# Side-chain changes in a minibinder against Imm1

The target is the immunity protein Imm1 from Eubacteriales.

Target sequence: MGLISANNGDYAFENVDEAIDIVKSKLLDKNDIWISLDDKYPCLVVWIFGEYAALNFYQDEAGEMWLSYNADNHKEVRFMAAGEEWTPEATSIVSADNAYACIRTFLETGSRPDCIRWQEL

Starting binder sequence: SNHEHLAMILPQLWKRYFTRVRALKIKIQKVKRDLGENTEEGKAKIAALEQQIADAAAQYEKDEADILAAQ

All structures and binding outcomes described here are computed, not measured.

1. The change E64→Y comes out behind the starting design in the prediction. In the binder's second helix, E64 forms a salt bridge with target K40, which a neutral tyrosine cannot do. The candidate cannot be placed reliably on the target, so the lost charge pairing is only a possible explanation. The starting design remains the current lead.

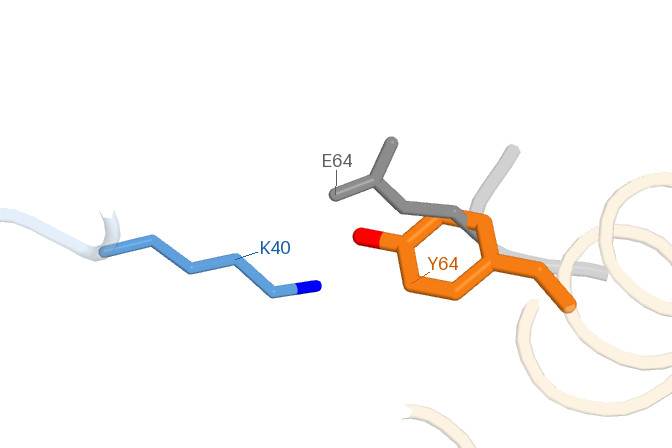
Binder change E64→Y beside target K40, with the old side chain gray, the new one orange and the target residue blue. Only one of the repeated predictions is pictured each time, with dashes for its possible hydrogen bonds; the discussion ignores those that don't recur across predictions.

2. With K15→W, the prediction puts the candidate behind the current lead. Binder K15, in the first helix, hydrogen-bonds to target S5 and rests against S5 and W34. A bulky, rigid indole may be a poor substitute for a slender chain with a polar tip, although the modelled complex is too uncertain to show what the tryptophan does.

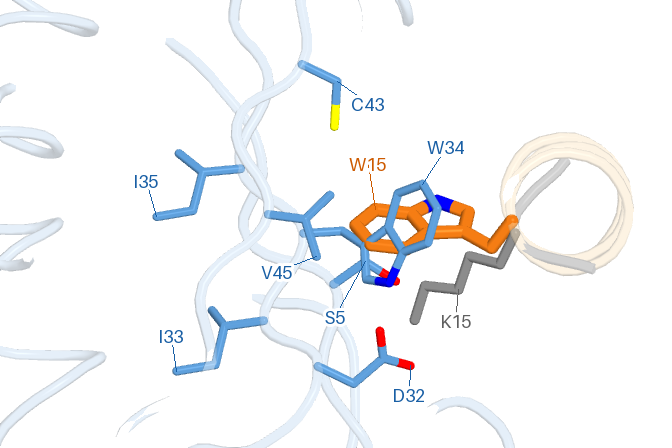
K15→W laid onto the earlier design's pose, with target S5, W34, C43 and V45 among the residues drawn.

3. R33→N comes out about level with the current lead and is not kept. The binder's arginine makes a salt bridge with target E89, whereas the shorter, uncharged asparagine finds no lasting partner. This suggests that the bridge adds little to predicted binding, as is common for charge pairs that water can reach.

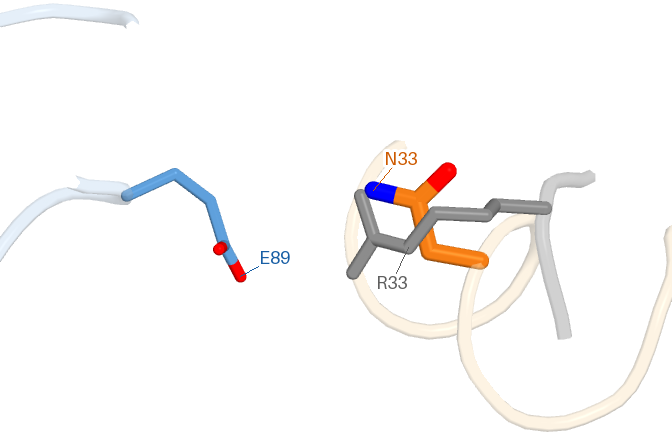
The binder's R33→N change, shown with target E89.

4. K15→M falls behind in the prediction. Methionine resembles lysine in being long and flexible, but it lacks the amino group to donate a hydrogen bond to target S5. That points to a role for the lysine's tip, though this candidate has no dependable bound arrangement in which to check the idea.

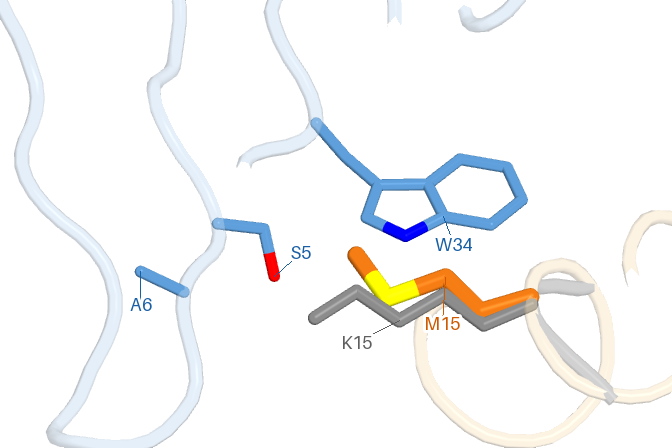
K15→M superimposed on the earlier design's pose, near target S5, A6 and W34.

5. P11→R comes out far ahead in the prediction and becomes the current lead. Binder P11 has no persistent contact with the target, while arginine reaches target L3 and forms a salt bridge with target D10. Nearby, binder F18 trades target Y41 for V45 and N56, and binder R22 gains target M65. The new charge pair is a plausible source of the gain. Removing proline, which interrupts backbone hydrogen bonding, may also steady the first helix, and this change cannot separate the two effects.

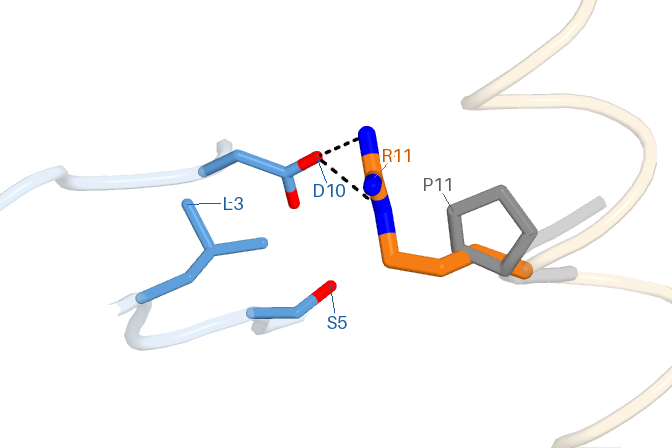
P11→R on the binder, with target L3, S5 and D10.

6. The candidate carrying I26→S finishes roughly even with the current lead, which stays in place. Binder I26 leans on target L121, and the small, polar serine only grazes it. That hydrophobic contact appears to be dispensable.

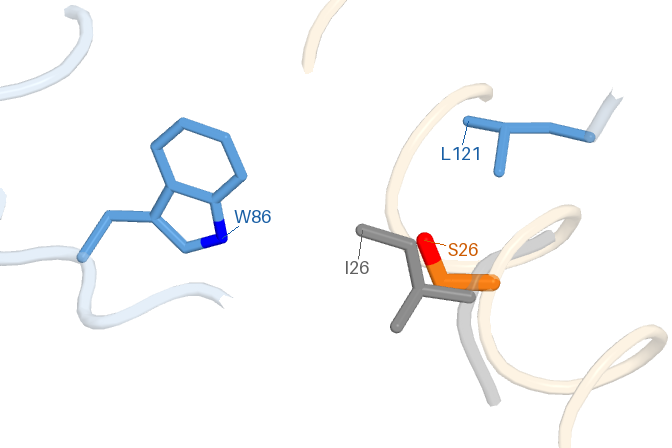
A close view of I26→S with target W86 and L121.

7. For K15→H, the prediction places the candidate far behind. Histidine still lies against target W34 but loses the lysine's hydrogen bond to target S5. Binder R11 bonds to S5 instead and binder T19 meets target A82, while binder F18 and R22 give up the contacts they gained with P11→R. Touching W34 is apparently not enough, and the shorter, mostly neutral histidine may lack the reach or charge this position needs.

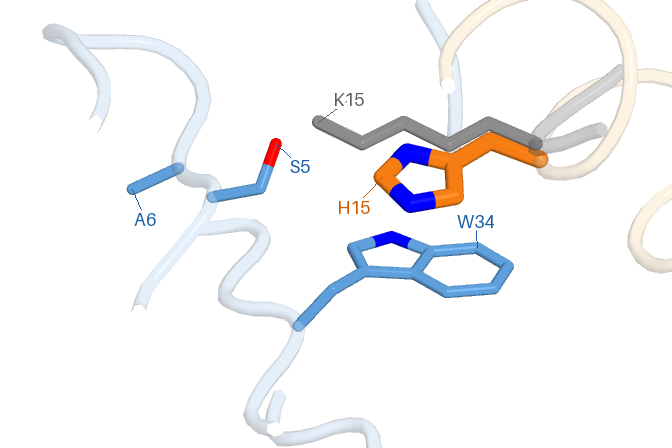
Binder change K15→H alongside target S5, A6 and W34.

8. R16→K lands neither ahead nor behind, and the arginine stays. Neither side chain engages the target consistently, and the swap preserves the positive charge. Elsewhere, the hydrogen bonds from binder R22 to target N56 and from binder K25 to the backbone of target G63 disappear, suggesting that neither is essential.

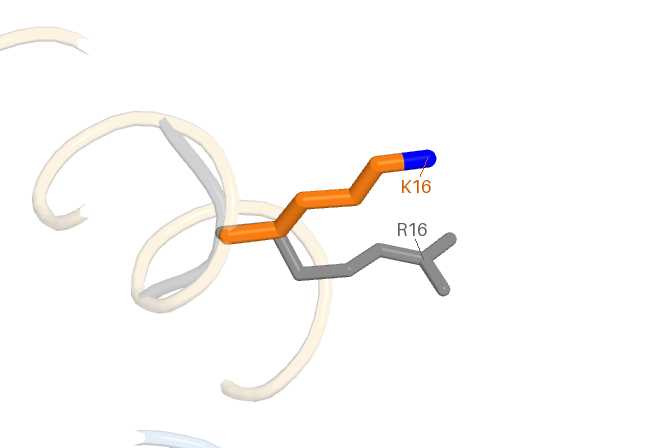
R16→K on the binder, with no target residue close enough to draw.

9. The prediction has K25→M trailing the current lead. Binder K25 lies along target M65 and L121 and hydrogen-bonds to the backbone of target G63 and L121. Methionine retains only the packing against L121. Binder F18 also loses target M65, although binder K15 settles against target S5. Lysine seems to suit this site because it offers both a hydrocarbon stem for packing and a donor for backbone carbonyls.

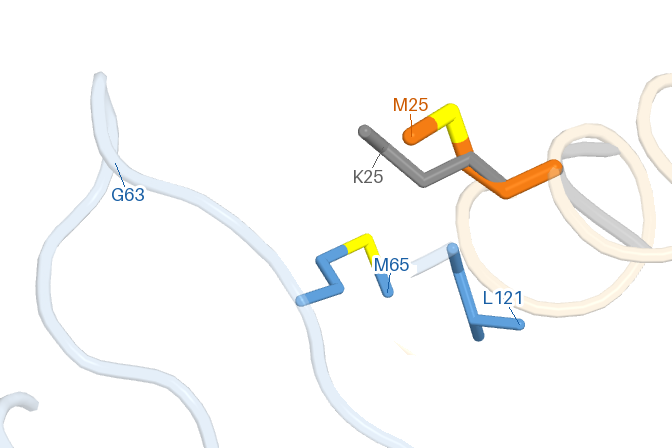
The K25→M change, drawn with target G63, M65 and L121.

10. K15→L ends up far behind in the prediction. Leucine keeps no stable hold on the target, losing both the hydrogen bond to S5 and the contact with W34. Binder R11 now rests on target S5, evidently without making up the difference. Like tryptophan, methionine and histidine, leucine lacks a positive charge at the end of a long, flexible arm, which may explain why they all trail lysine.

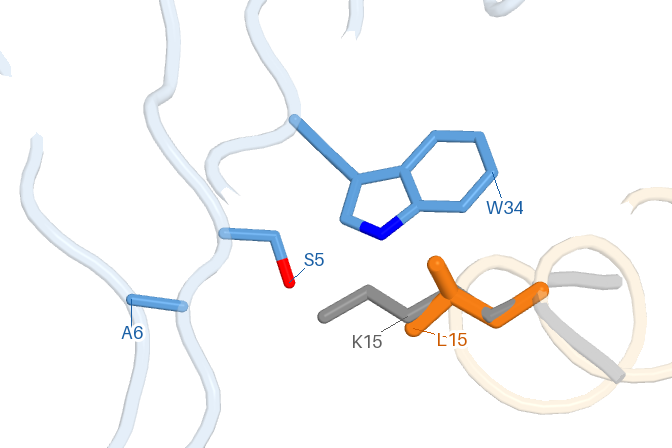
K15→L in the binder, next to target S5, A6 and W34.

11. With T19→W, the candidate comes out behind the current lead. Binder T19 only brushes target W34 and E84, whereas tryptophan presses against target W47 and A81. Its neighbors shift, however: binder F18 leaves target V45 and N56 for Y41, and binder R22 loses target M65. The large ring may gain its own contacts at the expense of the fit around it.

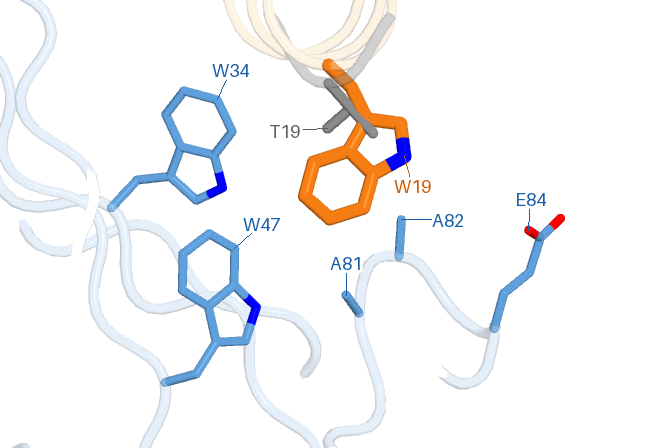
T19→W among target W34, W47, A81, A82 and E84.

12. K25→T drops behind in the prediction. Threonine preserves the packing with target M65 and L121 but makes none of the lysine's hydrogen bonds to the target backbone. Binder F18 also loses target V45 and N56, and binder R22 loses target W86. Since methionine and threonine both forfeit the backbone bonding, a donor with enough reach is probably what binder position 25 needs.

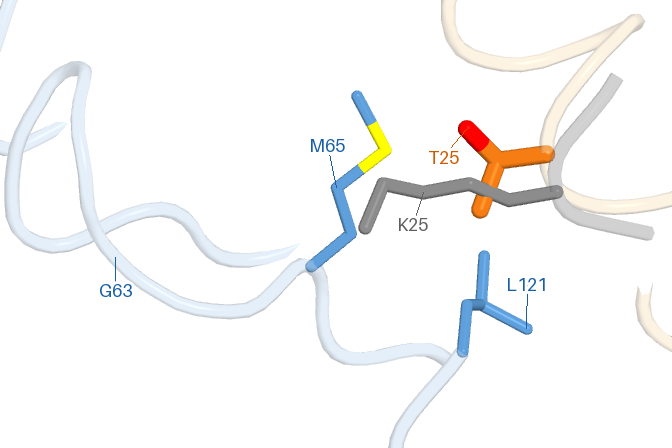
Binder change K25→T, with target G63, M65 and L121.

13. F18→W comes out ahead in the prediction, making P11→R + F18→W the current lead. The binder's phenylalanine contacts target W34, V45, N56, Y58 and M65. Tryptophan keeps W34, Y58 and M65, exchanges the others for target loop residues Y41, E61 and G63, and hydrogen-bonds to Y41. Its broader ring and NH donor seem well matched to this aromatic patch. Binder R22 also gains a hydrogen bond to target Y58. The gain comes even though binder K25 loses its bond to target G63, and binder Y60 and E64 lose their hydrogen bond and salt bridge to target K40.

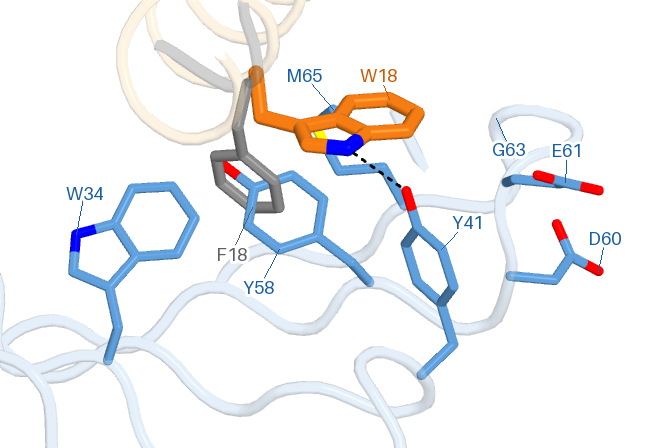
F18→W with target W34, Y41, Y58, D60, E61, G63 and M65.

14. Applied to this new lead, R16→K gives an essentially tied prediction and is not carried forward. As before, neither arginine nor lysine holds on to the target, consistent with binder position 16 lying outside the interface.

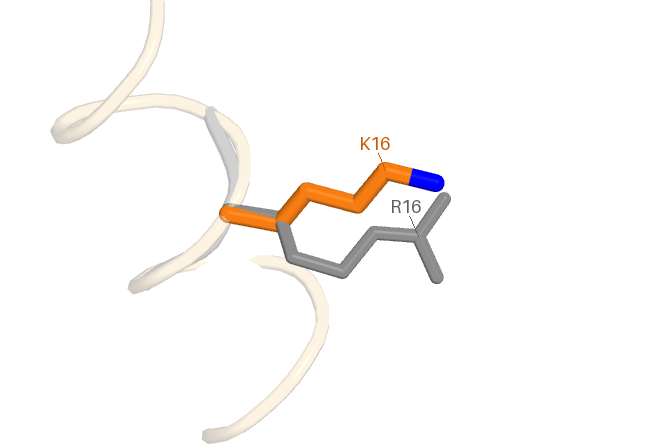
The binder's R16→K change, with no target residue within drawing range.

15. The prediction ranks R22→I behind the current lead. Binder R22 lies against target W47 and M65 and hydrogen-bonds to target Y58. Isoleucine keeps M65 and picks up target N56 and L121, but gives up W47 and the hydrogen bond. The backbone of binder W18 now bonds to Y58, and binder T19 meets target A81 and A82. These additions apparently cannot replace arginine, whose flat, charged end is well suited to aromatic neighbors.

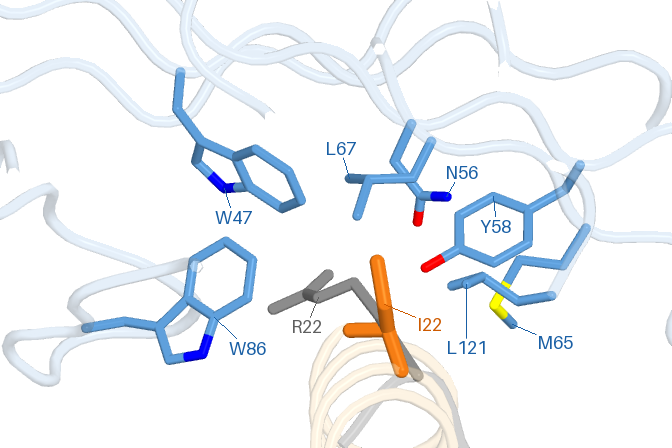
R22→I amid target W47, N56, Y58, M65, L67, W86 and L121.

16. W18→P comes out behind in the prediction. Of the tryptophan's partners, proline retains only target W34 and Y58. Binder positions 14 and 18 both lose their hydrogen bonds to target Y41, and binder R22 moves from target W47 and Y58 to L121. Binder K25 and Y60 regain their bonds to target G63 and K40, respectively. The likely costs are poorer coverage of the aromatic patch and the strain of proline within a helix.

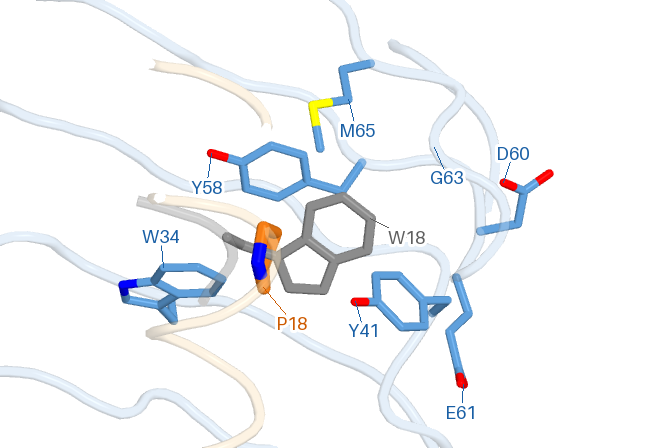
W18→P, with target W34, Y41, Y58 and M65 among the residues shown.

The best design overall is candidate 13, P11→R + F18→W. It comes out far ahead of the start in the prediction, and its interface is modelled with confidence.

Final binder sequence: SNHEHLAMILRQLWKRYWTRVRALKIKIQKVKRDLGENTEEGKAKIAALEQQIADAAAQYEKDEADILAAQ

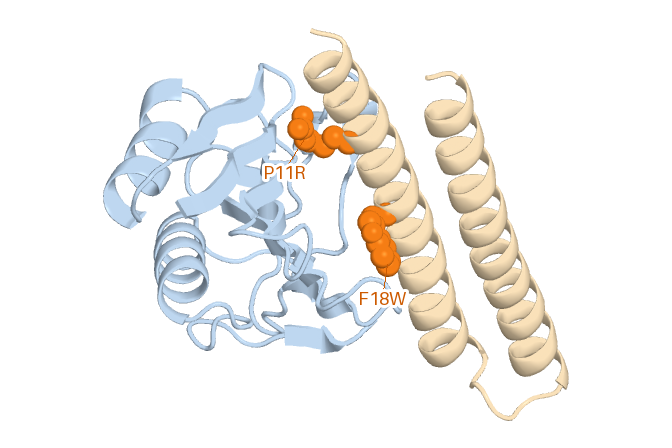
The whole final complex, with the target pale blue, the binder pale orange and the side chains that differ from the start as orange spheres.

Against Imm1, the predictions favor a first helix that presents large aromatic side chains among long, positively charged ones. Binder W14 and W18 carry the center: both contact target W34 and hydrogen-bond to target Y41, and W18 extends across target Y58 and M65. Around them, the preferred binder residues are R11 to pair with target D10, K15 to reach target S5 and W34, R22 to engage target W47 and Y58, and K25 to bond with the backbone of target L121. Binder V21 also touches target M65, but neither it nor W14 is varied here, so their roles are inferred from contacts alone.

The predictions disfavor replacing binder K15, R22 or K25 with hydrophobic or shorter side chains, with the largest losses at position 15. They also argue against proline at binder positions 11 and 18, tryptophan at 19 and, at least in the starting design, tyrosine at 64. Binder positions 16, 26 and 33 tolerate the changes tried and look like the places with most freedom.